The starting design is an antibody Fv set against the strands and an adjoining loop of a DUF2129 domain-containing protein from Bacillota.

Target: MDQRRIQVIVYTRKSSVQQKLSQFGHVVYVSKKMNYVCLYINEKQKDSIISKIKNLHGIQKIELGPEVLEAIK

Starting design: VH: EVQLVESGGGLIQPGGSLRLSCAASGFSVYYYFMSWVRQAPGKGLEWVSVIISKTVKEYADSVKGRFTISRDNSKNTLYLQMSSLRAEDTAVYYCARTLLSYFDYWGQGTMVTVSS VL: DIQMTQSPFTLSASVGDRVTITCRASQSVGYYLNWYQQKPGKAPKLLIYAASKLQSGVPSRFSGSESGTDFTLTISSLQPEDFATYYCQQSYILPGTFGQGTKVEIK

Structure prediction before any mutation:
């Protein structure tokens, strides 16, 4: 394992935005009931990716979690 | 090396409470998404709950409001606090580790029987 | 919730047979489809993740494939240790729902 990823929870009610989040990393869970998407993003691109996500319309909140080594997909 | 060991199951009357524990070794529960999955006797698998973070938790509709998932990172242990138990909650309860979206390791399960 | 319709519910087969189990999702789940094996009295064991990727230590006679919302698990040559119940699971949208299971029995 030679690539690190970070857990990110992105809150949005907009389904179109939820679908776009797969462009930024590996989606782990989608919660329609609690309006979030949980994904892993590349550690080296963290700040760039979070900035791009923040600029999407309808983003309510972004939470960062721990670093995780990349698992085989 | 990775091990998950559930405990705390047993026989309980309807309306009662139990706390299940899942002791983890070989990894830290802080870095993984941890879930409870149950299986009624002779039936299929049913997802019960997942803990995403300290504040983000999800539950199956059938247990929402009655069950609480939690973890203690210093003890490397996952918990399921069950209350207002019903006959329909009778099952083997497994804890399972999720790294991505799949359950790569499962415990042996602990049996919960809810009966008069 | 996404419904997972698994078929058949039971199948009887002989050692050496090619076995195919299917699973249909009620809506798109992409490649977020996993297969588990469960033997009596034991916990489930992951076989296939991401629709077609073999978990480490799983024999190559197991394979997974997908077409739209239809997923298959194939055992190319059934072995005595493969008699078990098999579950598919979608893991894209919470709750991560399981199929009802397919019990593979010796003929």
């Amino acid at each position: 394992m030679d690539q690190r990823r970070i857990q990110v929870i992105v809150y949005t009610r907009k389904s179109s935005v939820q679908q776009k989040l797969s462009q930024f990393g590996h989606v782990v869970y989608v919660s329609k009931k609690m309006n979030y998407v949980c994904l892993y993003i590349n550690e080296k691109q963290k700040d760039s990716i979070i900035s791009k996500i923040k600029n999407l319309h309808g983003i309510q909140k972004i939470e960062l979690g721990p670093e995780v080594l990349e698992a085989i997909k | 090396e990775v091990q998950l060991v559930e405990s705390g199951g047993g026989l309980i009357q309807p309306g009662g409470s139990l706390r299940l524990s899942c002791a983890a070794s070989g990894f830290s529960v802080y870095y993984y998404f941890m879930s409870w999955v149950r299986q009624a006797p002779g039936k299929g698998l049913e997802w019960v709950s997942v803990i995403i973070s300290k504040t983000v938790k999800e539950y199956a509709d059938s247990v929402k409001g009655r069950f609480t998932i939690s973890r203690d990172n210093s003890k490397n242990t996952l918990y399921l606090q069950m209350s207002s138990l019903r006959a329909e909650d009778t099952a083997v309860y497994y804890c399972a580790r999720t790294l991505l979206s799949y359950f790569d390791y499962w415990g042996q399960g602990t049996m919960v029987t809810v009966s008069s | 919730d996404i419904q997972m319709t698994q078929s058949p519910f039971t199948l009887s087969a002989s050692v050496g047979d090619r076995v195919t189990i299917t699973c249909r999702a009620s809506q798109s789940v992409g490649y977020y489809l996993n297969w588990y094996q469960q033997k009596p009295g034991k916990a489930p064991k992951l076989l296939i993740y991401a629709a077609s990727k073999l978990q480490s230590g799983v024999p190559s006679r197991f394979s997974g494939s997908e077409s739209g919302t239809d997923f298959t698990l194939t055992i190319s040559s059934l072995q005595p240790e493969d008699f078990a119940t098999y579950y598919c699971q979608q893991s894209y949208i919470l709750p991560g729902t399981f199929g009802q299971g397919t019990k593979v029995e010796i003929k």

Numbering is sequential along each chain; H: and L: mark heavy- and light-chain residues, and target residues have no prefix. CDR-H1 lies against Q7 and P66, CDR-H2 covers I9 and Y36, and CDR-L3 pairs backbone to backbone with V30. Both chains converge on Y29. All structures and effects are computed, and none is experimentally confirmed.

## Mutant 1

H:F33N/L:L94K replaces a ring touching Q7, V28, Y29, C38 and Y40, and a leucine against Y29. After this change, the binder is predicted to show a large loss in affinity. No reliable pose emerges, perhaps because polar groups suit this largely hydrophobic patch poorly.

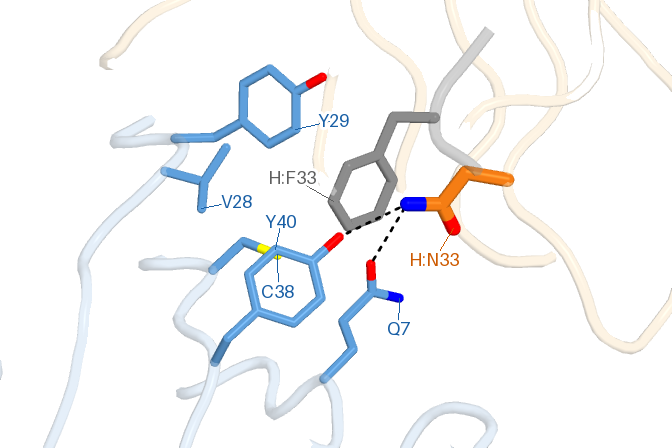
H:F33N beside Q7, V28, Y29, C38 and Y40, with the old side chain gray, the new one orange and target residues blue. These views use one predicted model apiece and draw its polar contacts as dashes; the discussion ignores those that don't recur across predictions.

## Mutant 2

H:Y30D/H:V50I alters residues resting on P66 and Y29, respectively. Judged against the running best, still the starting design, the pair confers greatly diminished predicted binding. The Fv cannot be placed with confidence; losing ring packing on proline is one possible cause.

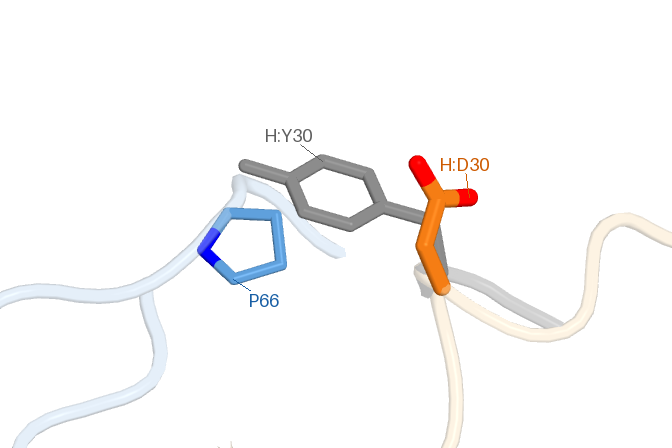
H:Y30D near P66, overlaid on the earlier pose.

## Mutant 3

H:Y30F/L:K53R removes the hydroxyl from the ring on P66 and exchanges a lysine with no stable contact. The pair appears to impair modelled binding severely. L:R53 forms a salt bridge with D2, but the pose shifts and H:F30 only grazes P66. Losing the H:Y31–Q7 hydrogen bond and L:D1–K33 salt bridge may outweigh the gain.

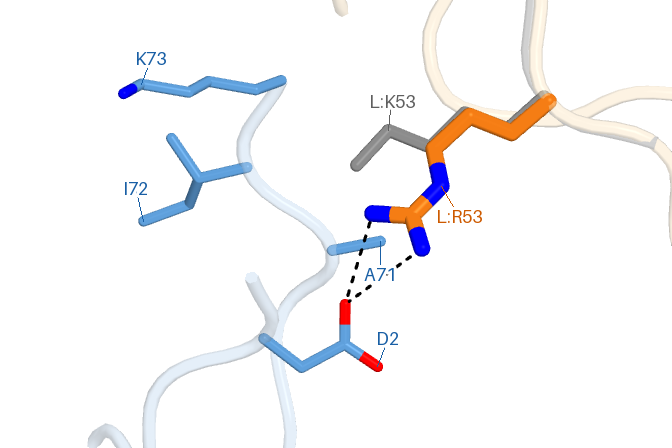
L:K53R with D2, A71, I72 and K73, the old binder overlaid on the new pose.

## Mutant 4

H:E58Y/L:L94Y replaces a glutamate that hydrogen-bonds to S31 and touches M34 and Y36, along with the leucine on Y29. Affinity is expected to fall far below the running best. No dependable pose results, possibly because two added rings crowd this region.

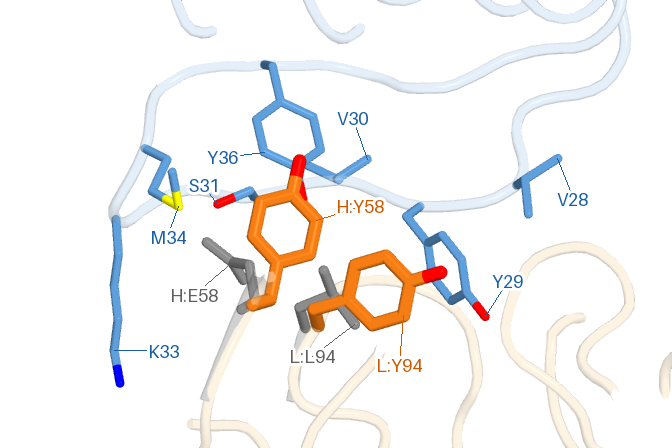
H:E58Y/L:L94Y near Y29, S31, M34 and Y36, overlaid on the earlier pose.

## Mutant 5

H:I52Y/H:S53W enlarges an isoleucine on I9 and Y29 and a serine grazing I9. Relative to the running best, the pair confers diminished predicted binding. H:Y52 hydrogen-bonds to Q7 and H:W53 covers L64, G65 and P66, but neighbours lose packing on I9, Y29 and Y40. The rings may gain peripheral contact at the centre's expense.

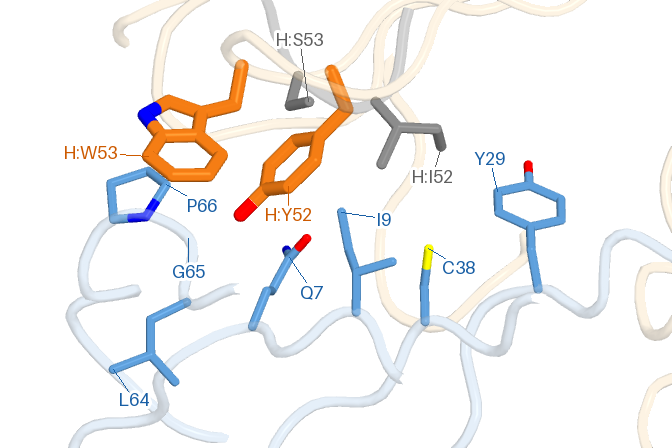
H:I52Y/H:S53W with Q7, I9, Y29 and P66.

## Mutant 6

L:S91H/L:I93F changes a serine skimming V28 and Y29 and an isoleucine on V30 and K32. The pair appears to weaken computed binding. L:H91 hydrogen-bonds to Y29 and L:F93 keeps the old contacts, yet the L:Y32–V27 and L:D1–K33 bonds disappear, suggesting that added bulk unsettles the light chain.

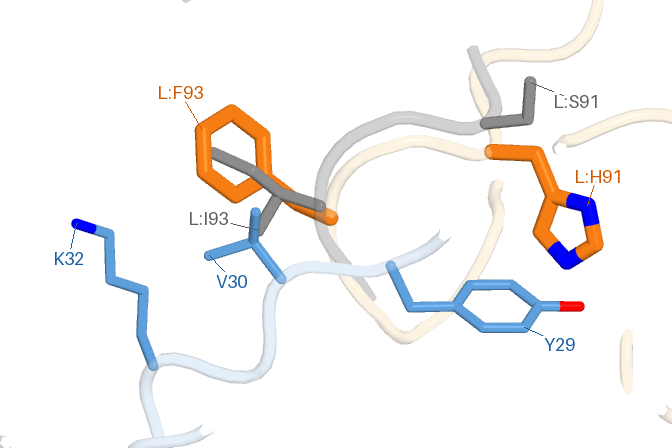
L:S91H/L:I93F with Y29, V30 and K32.

## Mutant 7

H:Y31L/L:L94F replaces a tyrosine that touches P66 and bonds to Q7 through its backbone, plus the leucine on Y29. The binder is predicted to lose much affinity relative to the running best. Without a credible pose the cause is unclear, though L:94 may lack room for a ring.

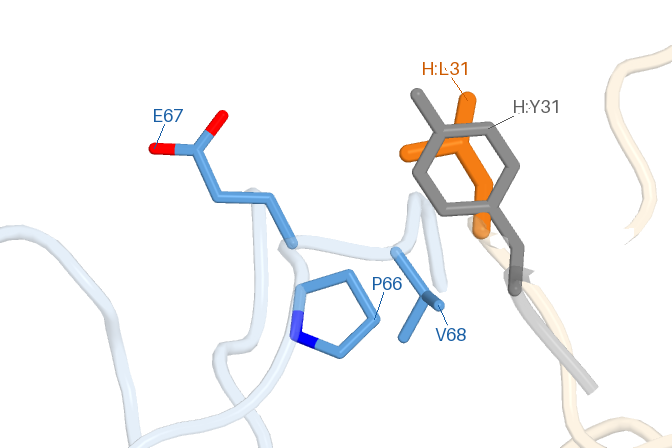
H:Y31L beside P66, E67 and V68.

## Mutant 8

H:F33P/L:S91T changes the ring spanning Q7, V28, Y29, C38 and Y40, and the serine near V28 and Y29. Against the running best, modelled binding is diminished. H:P33 retains only Y29, L:T91 brushes V28, and the backbone bond to Q7 passes from H:Y31 to H:I52. Proline's backbone constraint could contribute, but its effect is not isolated.

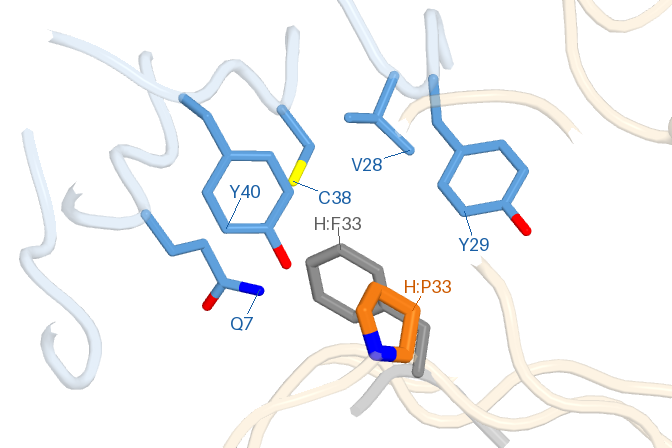
H:F33P with Q7, V28, Y29, C38 and Y40.

## Mutant 9

H:L99D/L:L94I replaces leucines lying on A71 and Y29, respectively. The pair appears to improve predicted binding and becomes the running best. H:D99 forms a salt bridge with R5, despite nearby E70, while L:I94 preserves the Y29 packing and V30 backbone bond. H:S101 gains hydrogen bonds to H26 and V27, although the L:D1–K33 bridge is lost. Charge pairing plausibly helps, but neither replacement can be credited alone.

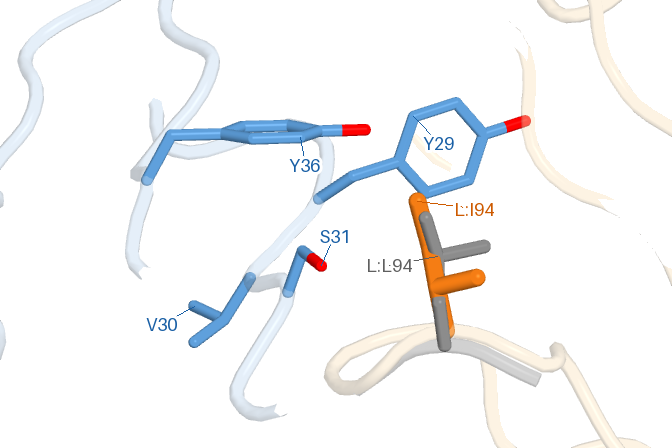
L:L94I with Y29, V30, S31 and Y36.

## Mutant 10

H:L100G removes a side chain lying across H26 and Y40. After this replacement, the binder is expected to lose affinity relative to the running best. Glycine scarcely reaches either residue, and H:S101 loses its hydrogen bonds to H26, V27 and V28. The leucine probably both fills space and steadies CDR-H3.

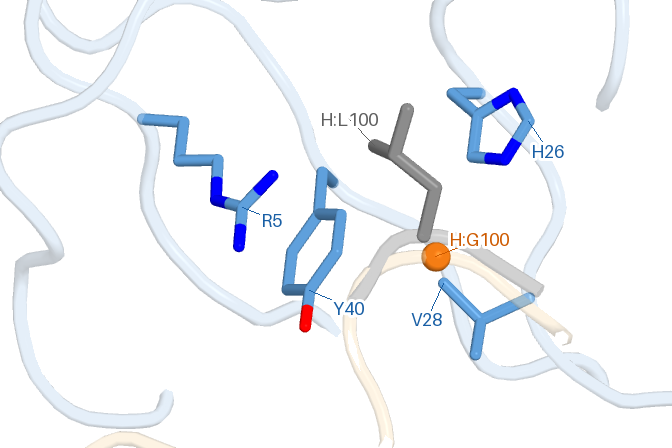
H:L100G with R5, H26, V28 and Y40.

## Mutant 11

H:S101K/L:I94T replaces the serine bonded to H26 and the V27 and V28 backbone, and the isoleucine on Y29. Compared with the running best, the pair confers sharply diminished predicted binding. The pose is uncertain; lysine may be too long for the serine's niche, or threonine too polar beside Y29.

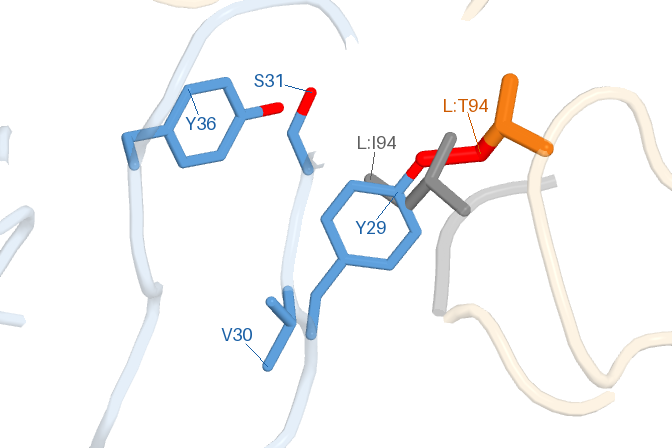
L:I94T with Y29, V30, S31 and Y36.

## Mutant 12

H:F33I exchanges the ring contacting Q7, V28, Y29, C38 and Y40 for a branched side chain. It appears to improve modelled binding and is carried forward. H:I33 touches only Y29, while H:I52 takes over the Q7 backbone bond and reaches Y36, and H:V56 regains I9. A smaller residue may let CDR-H2 settle closer, although the proline mutant rearranged similarly, so contacts alone do not explain the gain.

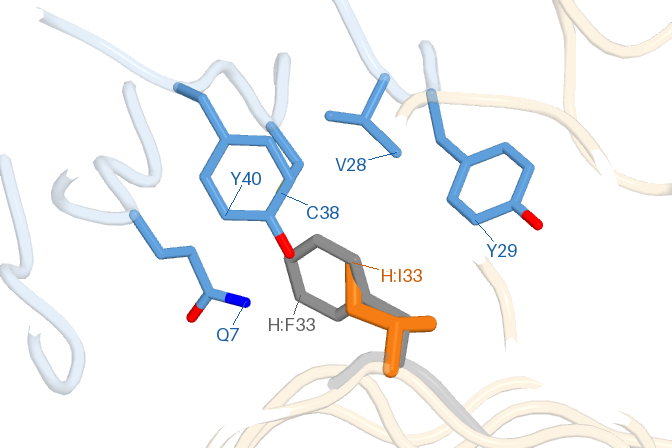
H:F33I with Q7, V28, Y29, C38 and Y40.

## Mutant 13

H:Y31I/H:T98M replaces the tyrosine on P66 and a threonine hydrogen-bonded to Y29. Predicted affinity is roughly at parity with the running best, which is retained. H:I31 makes no lasting contact, H:M98 only skims V28 and Y29, and L:I94 gains S31. The contacts do not explain why these losses cost so little.

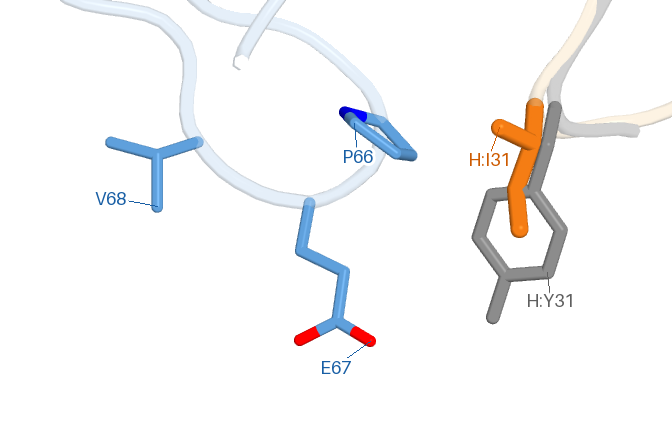
H:Y31I beside P66, E67 and V68.

## Mutant 14

H:L100G now removes a leucine touching H26, Y40 and K73. Judged against the running best, it confers greatly diminished predicted binding. Glycine makes only glancing contacts, H:I33 trades Y29 for Y40, and H:T98 loses Y29 as well. The leucine may matter more without the ring at H:33.

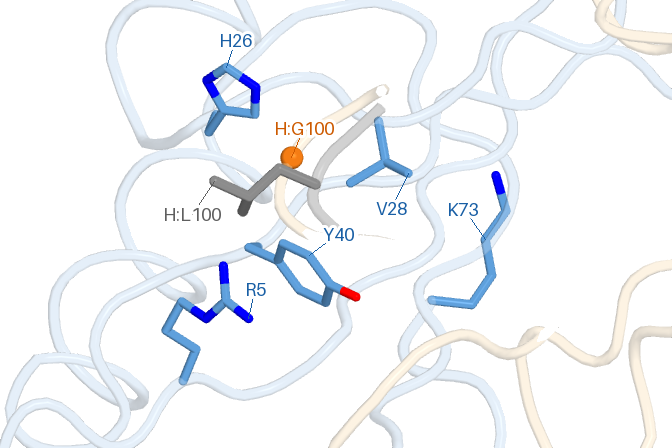
H:L100G with R5, H26, V28, Y40 and K73.

## Mutant 15

H:T98V/L:G96L replaces the threonine bonded to Y29 and a glycine with no persistent contact. The pair appears to improve computed binding and becomes the running best. H:V98 only brushes Y29 and H:I33 leaves it, but L:L96 packs against it. H:S101 gives up its bonds to H26 and V27 for packing and a backbone bond with Y29. Hydrophobic enclosure of that ring may be the joint benefit.

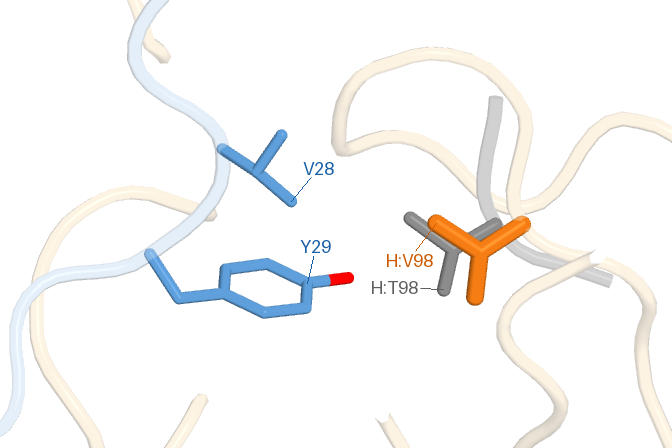
H:T98V with V28 and Y29.

## Mutant 16

H:Y30R/L:L96Y replaces the tyrosine on P66 and the leucine on Y29. The binder is predicted to show a large loss in affinity relative to the running best. No trustworthy pose emerges. A ring may overfill the space beside Y29, and every mutant altering H:Y30 fares badly, though always with a second replacement.

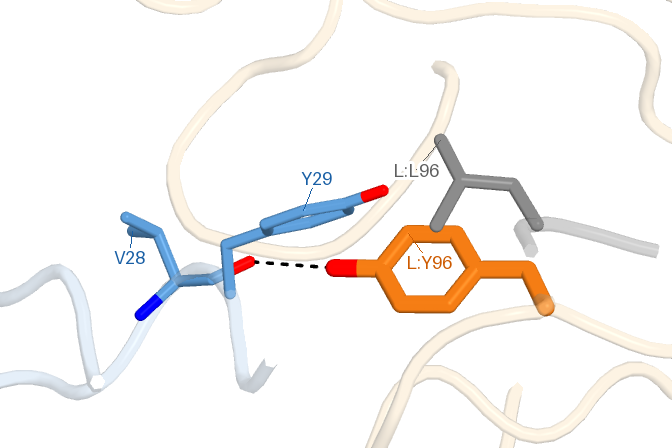
L:L96Y with V28 and Y29.

## The resulting design

The overall best is mutant 15, carrying H:F33I/H:T98V/H:L99D/L:L94I/L:G96L. Its interface is confidently modelled, and its predicted binding is far better than the starting design's.

Final design: VH: EVQLVESGGGLIQPGGSLRLSCAASGFSVYYYIMSWVRQAPGKGLEWVSVIISKTVKEYADSVKGRFTISRDNSKNTLYLQMSSLRAEDTAVYYCARVDLSYFDYWGQGTMVTVSS VL: DIQMTQSPFTLSASVGDRVTITCRASQSVGYYLNWYQQKPGKAPKLLIYAASKLQSGVPSRFSGSESGTDFTLTISSLQPEDFATYYCQQSYIIPLTFGQGTKVEIK

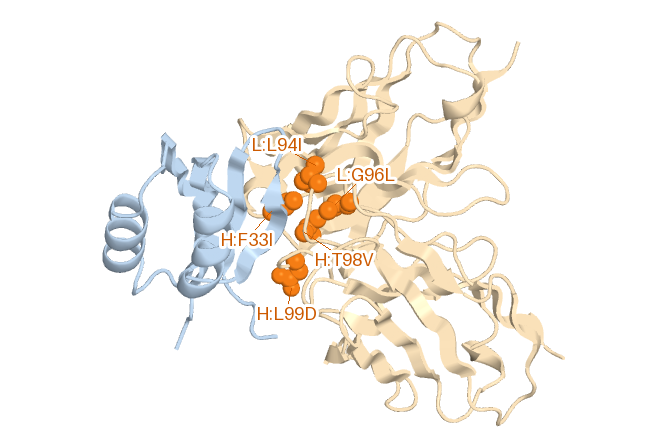
The whole complex, with the target pale blue, the binder pale orange and side chains differing from the start as orange spheres.

The predictions favor surrounding Y29 with medium-sized aliphatic side chains at H:52, L:94 and L:96, with a small serine at H:101 and backbone hydrogen bonds to Q7, Y29 and V30. The best-isolated preferences are isoleucine over phenylalanine at H:33 and leucine over glycine at H:100, against H26 and Y40. Around this centre, the favored design places aspartate at H:99 opposite R5, glutamate at H:58 by S31 and Y36, H:D61 opposite K33, and tyrosine at H:30 on P66.

The predictions disfavor stripping the H:100 side chain and, on evidence from paired replacements only, altering H:Y30, placing polar or aromatic residues at L:94, or adding rings at H:52, H:53, H:58, L:91, L:93 or L:96.